# Side-chain swaps in a minibinder for a response regulator receiver protein

The target is a response regulator receiver protein from Chloroflexota.

Target sequence: MQYMTESMTETAQEQMWQSEPSTEELAAGAPQSAEDKTILIVEDDDYIGSMLVEALRQETPYRPLLVNDGMQALTLVKQVKPCLIITDYRLPLMNGIELYDRLHTLNELAETPTIMMSAYLPPQEEMRKRNLVALNKPFELDEFLDKVDSLLQC

Starting minibinder: MSEAERLFERMLDVLEKIFAAAREGNEEEYRANTEELDRLAKEFERKYPDRDADLVFIFVGISLAYPDEAAPYIELARELFRRRMRREARR

In silico complex, binder last:
């Protein structure tokens, strides 16, 4: 059983990475829905992240971009300005609150809305201080899409 | 209903059996159905590489990686698939 699980997991990961838009694809100018409007997803679980990508691709006109940790997010935003950031609270190396603070010191992202996903949300004071919108894991598709729709302005 | 849709519906049926086996602790049924799901997923990918195989691998990956915690995420992915199939049927 474990060997089949790992084999199918590897295949799914490889196909998801190959099908995810890259920085080069965004720069190379394949036609973009919503005129290059993007949603950044920061999620270290590739299966959950890819599910969110497919939900946004299927149900919204925006281009989802998935990265697996905060450093990848900080690198990507040097070249792409997302309209919405969706991040997990628990990330490797830095948590979602720390990532939020670092992203929002960038002038271009200071007003970008952010959804924080967590099974165990941080203290309400930390969320209120930062104007974060919470999404408690696990969530239903409509709950996810409703929060995305309520926050998108671009 | 197209062959792709019939194949995917079979995969959904097998996925439901995997969940039932996991809830009941039936390791024999769990193993048998995960092997069947793997076979069907490989057949789908081989026959339909351009037809949204990503959701197939997402279903399979979630089912196998998180059998005890995955049910809400699998229902989310199932709803995505059903919406996708309804849209393709309108074309």
């Amino acid at each position: 059983m474990q060997y089949m699980t790992e084999s199918m997991t590897e295949t799914a990961q490889e196909q998801m990475w190959q099908s995810e838009p890259s920085t080069e694809e965004l720069a190379a100018g394949a036609p973009q829905s919503a005129e290059d409007k993007t949603i950044l997803i920061v999620e270290d679980d590739d299966y959950i992240g890819s599910m969110l990508v497919e939900a946004l691709r299927q149900e919204t006109p925006y281009r989802p971009l998935l990265v697996n940790d905060g450093m990848q997010a900080l690198t990507l935003v040097k070249q792409v300005k997302p309209c919405l950031i969706i991040t997990d609270y628990r990330l490797p190396l830095m948590n979602g609150i720390e990532l939020y603070d670092r992203l929002h010191t960038l002038n271009e992202l200071a007003e970008t809305p952010t959804i924080m996903m967590s099974a165990y949300l941080p203290p309400q004071e930390e969320m209120r201080k930062r104007n974060l919108v919470a999404l408690n894991k696990p969530f239903e598709l409509d709950e996810f899409l409703d929060k995305v729709d309520s926050l998108l302005q671009c | 209903m197209s062959e792709a849709e019939r194949l995917f519906e079979r995969m959904l049926d097998v996925l439901e059996k995997i969940f039932a086996a996991a809830r009941e602790g039936n390791e024999e049924e769990y193993r048998a159905n995960t092997e069947e799901l793997d076979r069907l997923a490989k057949e789908f990918e081989r026959k339909y590489p351009d037809r949204d195989a990503d959701l197939v691998f997402i279903f399979v990956g979630i089912s196998l990686a998180y059998p005890d915690e995955a049910a809400p995420y699998i229902e989310l992915a199932r709803e995505l698939f059903r919406r996708r199939m309804r849209r393709e049927a309108r074309r």

All structures here are computed, so every effect on binding is a prediction rather than a measurement.

## 1. D54Y

What happens when an aspartate in binder helix 3 becomes tyrosine?

D54Y outperforms the starting design in silico and becomes the baseline. The binder's Asp54 sits close to the target's Glu54, pairing two negative charges. Tyrosine removes that pairing and lays its ring against target Met16, while binder Arg84 gains contact with target Gln58. Both charge relief and added packing plausibly help.

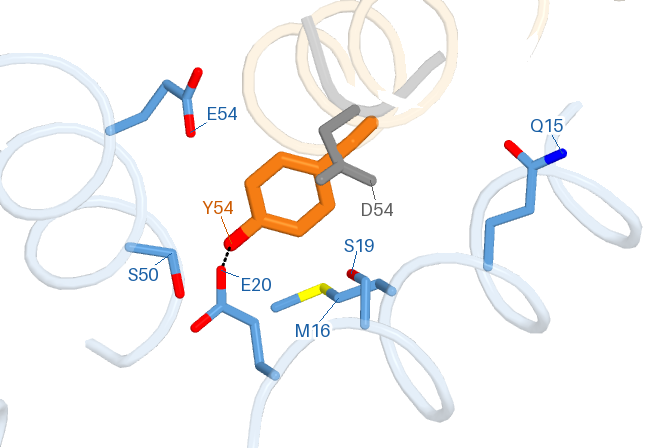
D54Y, with the old side chain gray, the new one orange and target residues blue, including Met16, Ser50 and Glu54. Throughout, dashed lines are the polar contacts of just the one model drawn; the discussion ignores those that don't recur across predictions.

## 2. E79G

How does the design fare with glycine at position 79, in helix 4?

It is inferior by the score, so the baseline stays. Binder Glu79 rests against target Leu141, which glycine hardly reaches. Binder Arg83 also loses Leu141 and Asp38 loses target Met8, although Arg87 gains a hydrogen bond to the target's Gln58 backbone. Uncovering the leucine probably costs something, and glycine also tends to loosen helices.

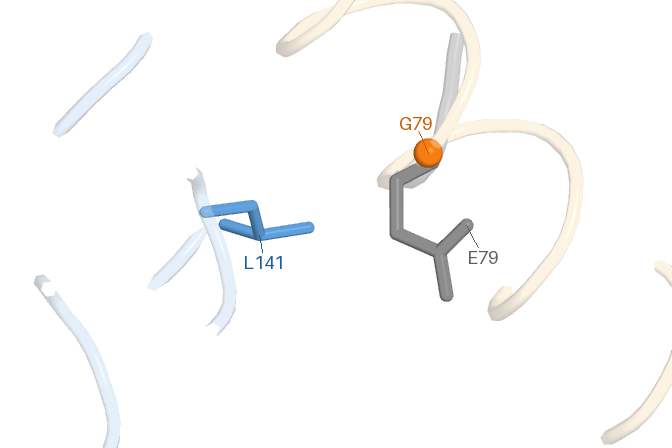
E79G beside target Leu141, with the old binder overlaid on the new pose.

## 3. I58L/L80I/R83Q

What follows from exchanging leucine and isoleucine at two sites and neutralizing an arginine?

I58L/L80I/R83Q underperforms by a wide margin in silico and is dropped. No reliable bound arrangement emerges. In the baseline, binder Ile58 in helix 3 meets target Ser50 and Met51. In helix 4, Leu80 lies against target Ala55, Gln58, Glu59 and Leu141, and Arg83 forms salt bridges with Glu59 and Asp142. Glutamine cannot supply that charge, but the three swaps cannot be judged separately.

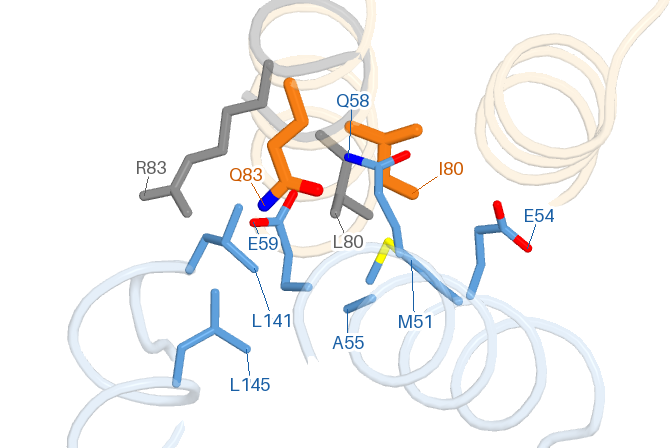
L80I and R83Q placed on the earlier design's pose, near target Ala55, Gln58, Glu59 and Leu141.

## 4. Y30F/R84L

What if binder positions 30 and 84 both become more hydrophobic?

The design is far inferior by the score, and the baseline stands. Its placement on the target is too uncertain to read contacts from. Y30F strips the hydroxyl from a helix 2 ring that touches target Tyr3. R84L removes a helix 4 arginine that pairs with target Glu54 and leans on Gln58. Losing the salt bridge is a plausible cause, though neither swap is tested alone.

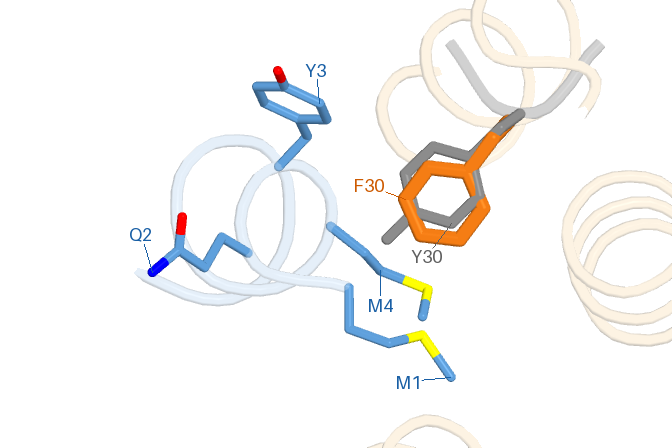
Y30F placed on the earlier design's pose, beside target Met1, Gln2, Tyr3 and Met4.

## 5. T34F

What does an aromatic ring do at position 34 of binder helix 2?

T34F comes out about level in silico and is not kept. Threonine only grazes target Tyr3, whereas phenylalanine settles against Met8. However, the binder shifts, and its Ala41 and Val60 both lose Met8. The ring appears to replace existing packing without adding to it.

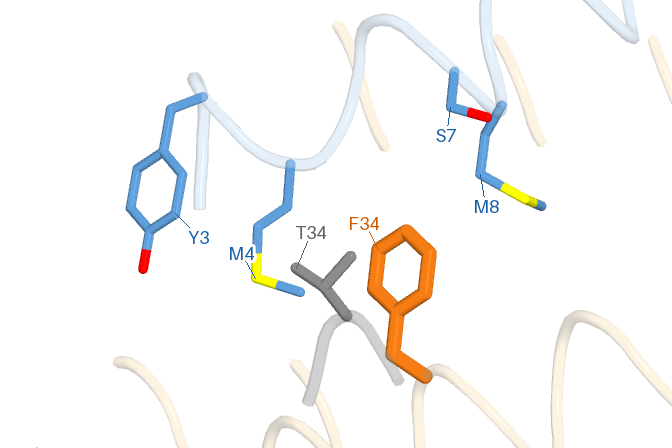
T34F with target Tyr3, Met4, Ser7 and Met8.

## 6. N26D/A65K/L76F

How do a loop aspartate, a helix 3 lysine and a helix 4 phenylalanine perform together?

N26D/A65K/L76F is superior by the score, and all three swaps enter the baseline. Binder position 26 has no consistent target contact before or after. Where Ala65 touches target Tyr47, Lys65 forms a salt bridge with Asp45. Phe76 keeps the leucine's contacts with target Met51, Phe139 and Leu141 and extends to Ala55, Glu140 and Phe144. Binder Glu69 and Tyr73 also pick up target Pro138. The charge pair and the better-filled hydrophobic patch could each contribute.

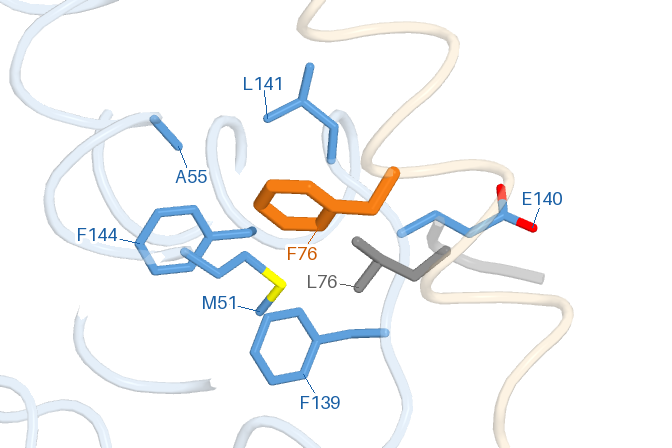
L76F among target Met51, Ala55, Phe139, Glu140, Leu141 and Phe144.

## 7. F57H/F76V/R84Y

What results from replacing two binder phenylalanines and an arginine?

In silico, F57H/F76V/R84Y underperforms heavily and is set aside. In helix 3, Phe57 touches target Gln15, while histidine meets Met8 instead. The smaller Val76 no longer reaches target Ala55 or Phe144. Tyr84 gives up the salt bridge to target Glu54 and the hydrogen bond to Gln58, which it now just brushes.

The binder also moves. Its Tyr73 gains a hydrogen bond to target Lys137, but Lys65 and Tyr66 lose their polar bonds to Asp45, and Tyr54 loses its hydrogen bond to Ser50. With changes this widespread, no single swap can be blamed.

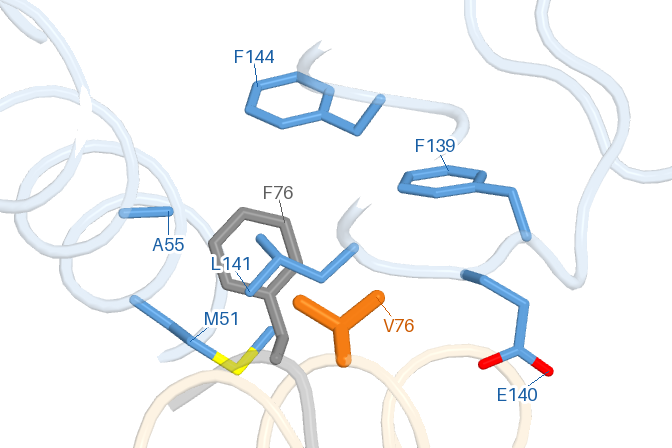
F76V with target Met51, Ala55, Phe139, Leu141 and Phe144.

## 8. F59Y/R83Q

What is the effect of adding a hydroxyl at binder position 59 and removing the charge at 83?

By the score, this design is greatly inferior, leaving the baseline unchanged. It yields no dependable complex. Binder Phe59 in helix 3 lies against target Met51, where a hydroxyl might lack a partner. R83Q again takes the positive charge away from target Glu59 and Asp142. Both designs carrying R83Q fare similarly, which casts suspicion on that swap without isolating it.

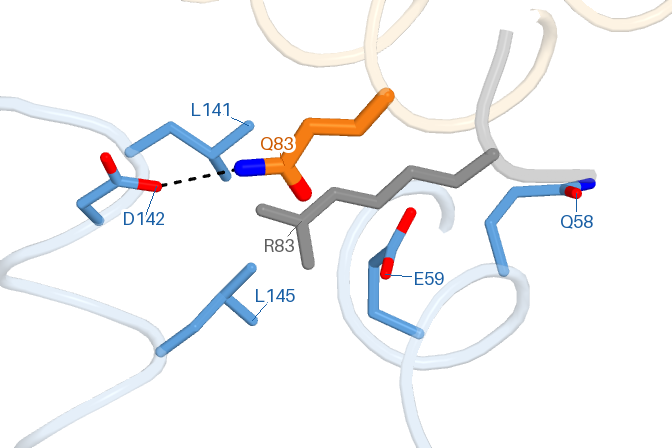
R83Q near target Gln58, Glu59, Leu141 and Asp142.

## 9. F76I

How does isoleucine compare with phenylalanine at binder position 76?

F76I underperforms in silico, so phenylalanine stays. Isoleucine retains target Met51, Phe139 and Leu141 but loses Ala55, Glu140 and Phe144. Binder Glu69 also slips off target Pro138, and Leu80 off Glu54. This lone swap suggests that hydrophobicity is not enough here. Leucine, valine and isoleucine all cover less of the patch than the broad ring does.

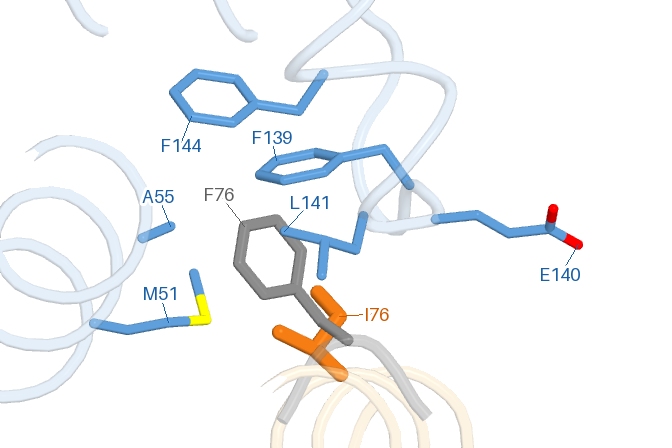
F76I amid target Met51, Ala55, Phe139, Glu140, Leu141 and Phe144.

## 10. I58L/E75R

What happens when a leucine in helix 3 accompanies a charge reversal in helix 4?

I58L/E75R outperforms the baseline in silico and replaces it. Binder Leu58 keeps target Ser50 and trades Met51 for Met16 and Tyr47. Binder Glu75 lies against another acid, target Glu140, and arginine turns that contact into a salt bridge. Meanwhile, binder Ile62 loses target Ile48, and Arg84 loses its hydrogen bond to Gln58.

Charge matching is an appealing explanation, but the two swaps share the result. Leu58 is evidently tolerated here, which points toward L80I or R83Q as the trouble in design 3.

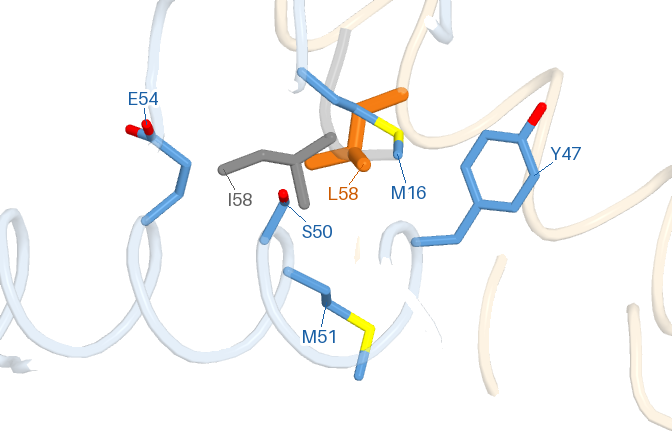
I58L with target Met16, Tyr47, Ser50 and Met51.

## 11. E79G/R87K

How does Gly79 fare alongside an arginine-to-lysine swap in the same helix?

The pair is inferior by the score and is not adopted. Binder Lys87 preserves the arginine's salt bridge to target Glu59 and its hydrogen bond to the Gln58 backbone. Gly79 removes a negative charge near target Asp142 but largely abandons Leu141. Binder Arg83 loses Leu141 too, and Arg75 loses packing against Glu140. The resemblance to design 2 makes glycine the likelier cause.

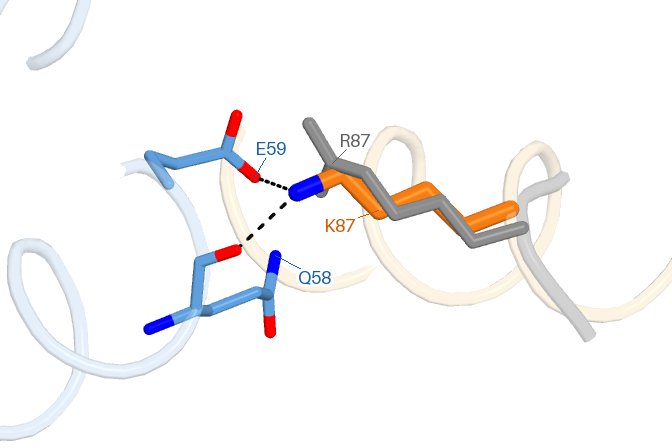
R87K beside target Gln58 and Glu59.

## 12. E45K/Y73K/E79W

What do two new lysines and a tryptophan do to the binder?

E45K/Y73K/E79W underperforms drastically in silico, and the baseline holds. The binder finds no convincing position on the target. Its Glu45, in helix 2, has only a glancing contact with target Gln15 in the baseline. Tyr73, in helix 4, covers target Ile48, Met51 and Pro138, a nonpolar surface poorly suited to a charged lysine. Tryptophan at 79 could also crowd target Leu141. These remain guesses, since the swaps arrive together.

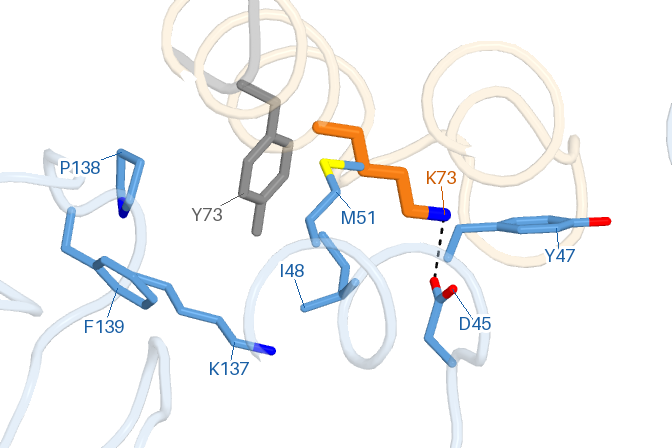
Y73K placed on the earlier design's pose, near target Ile48, Met51 and Pro138.

## 13. T34L/F57H

What comes of leucine at binder position 34 with histidine at 57?

The score rates T34L/F57H inferior, so neither swap is retained. Binder Thr34 now touches target Met4, and Phe57 lies along Thr11, Ala12 and Gln15. Neither replacement holds a lasting target contact, and binder Arg51 loses its salt bridge with target Glu54. The smaller, more polar histidine may cover this target helix less well, though the leucine could share responsibility.

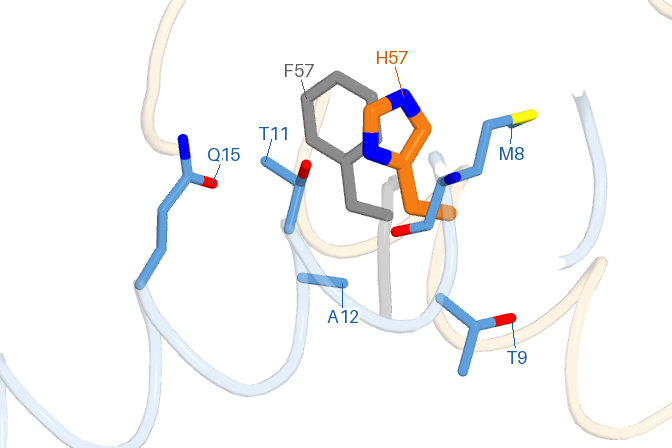
F57H beside target Met8, Thr11, Ala12 and Gln15.

## 14. Y54L

How does leucine compare with tyrosine at binder position 54?

Y54L underperforms in silico, and tyrosine remains. In the current baseline, Tyr54 touches target Gln15, Met16, Ser19 and Glu54 and hydrogen-bonds to Ser50. Leucine keeps only Gln15 and Ser19. Both residues avoid the original aspartate's charge repulsion, so tyrosine's advantage probably comes from its reach and its hydroxyl.

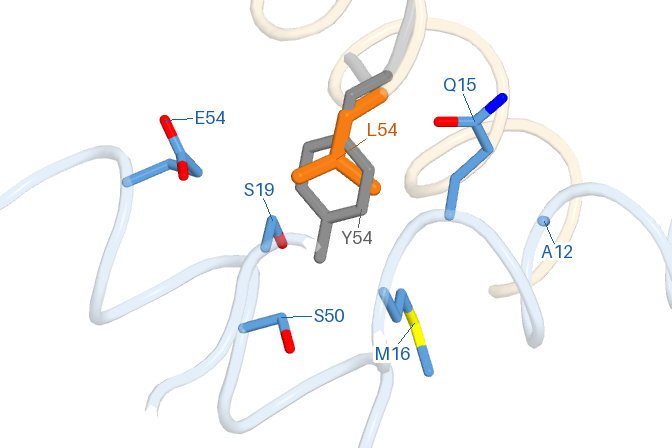
Y54L with target Gln15, Met16, Ser19, Ser50 and Glu54.

## 15. D38E/R75H/E79P

What follows when a longer acid in helix 2 joins histidine and proline in helix 4?

This design is much inferior by the score and is discarded. Binder Glu38 touches target Met8 just as aspartate does. His75 still meets target Glu140, but without a salt bridge. Pro79 keeps contact with target Leu141, while binder Leu55, Phe59 and Glu69 lose target Glu54, Met51 and Pro138, respectively. The missing charge pair may matter, as may proline's tendency to disrupt a helix, which contacts alone would not reveal.

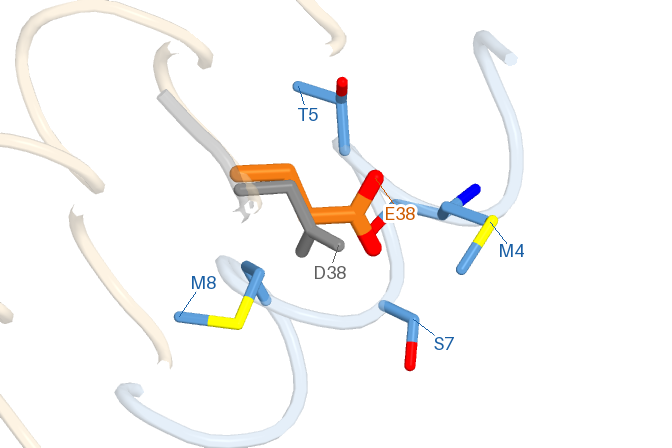
D38E near target Met4, Thr5, Ser7 and Met8.

## What the predictions favor for this target

The best design is number 10, which carries N26D/D54Y/I58L/A65K/E75R/L76F. It far outperforms the starting design in silico, and its interface is predicted with confidence.

Final sequence: MSEAERLFERMLDVLEKIFAAAREGDEEEYRANTEELDRLAKEFERKYPDRDAYLVFLFVGISLKYPDEAAPYIRFARELFRRRMRREARR

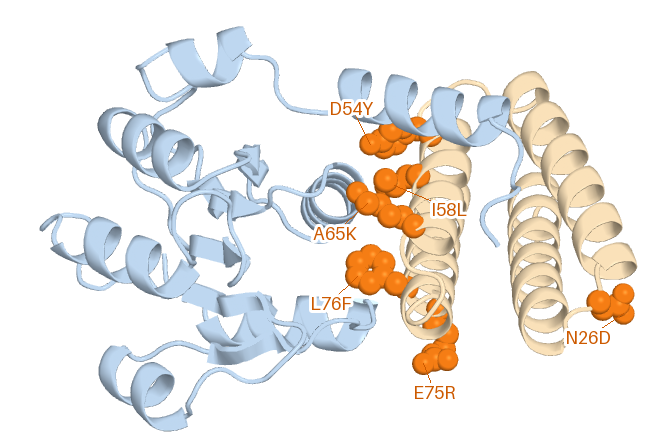
The whole final complex, with the target pale blue, the binder pale orange and side chains that differ from the start shown as orange spheres.

Binder helices 3 and 4 carry most of the modeled interface. Single swaps give the clearest guidance. The predictions favor tyrosine at binder position 54, reaching target Met16 and Ser50, and phenylalanine at 76, spanning Met51, Ala55, Phe139 and Leu141. They also favor glutamate over glycine at 79, apparently to cover target Leu141 or steady the helix.

Combined swaps support the rest less directly. Binder Phe57, Leu58, Phe59, Tyr73 and Leu80 supply aromatic or aliphatic packing. Positive side chains meet the target's acids, with Lys65 at Asp45, Arg75 at Glu140, Arg83 at Glu59 and Asp142, and Arg87 at Glu59. Binder Arg84 also looks worth keeping, although its Glu54 salt bridge is absent from the final model.

The predictions discourage an acid or a leucine at binder position 54, smaller side chains at 76 and glycine at 79. More tentatively, they argue against proline in helix 4, histidine at 57, lysine at 73 and removing the positive charges at 75, 83 or 84.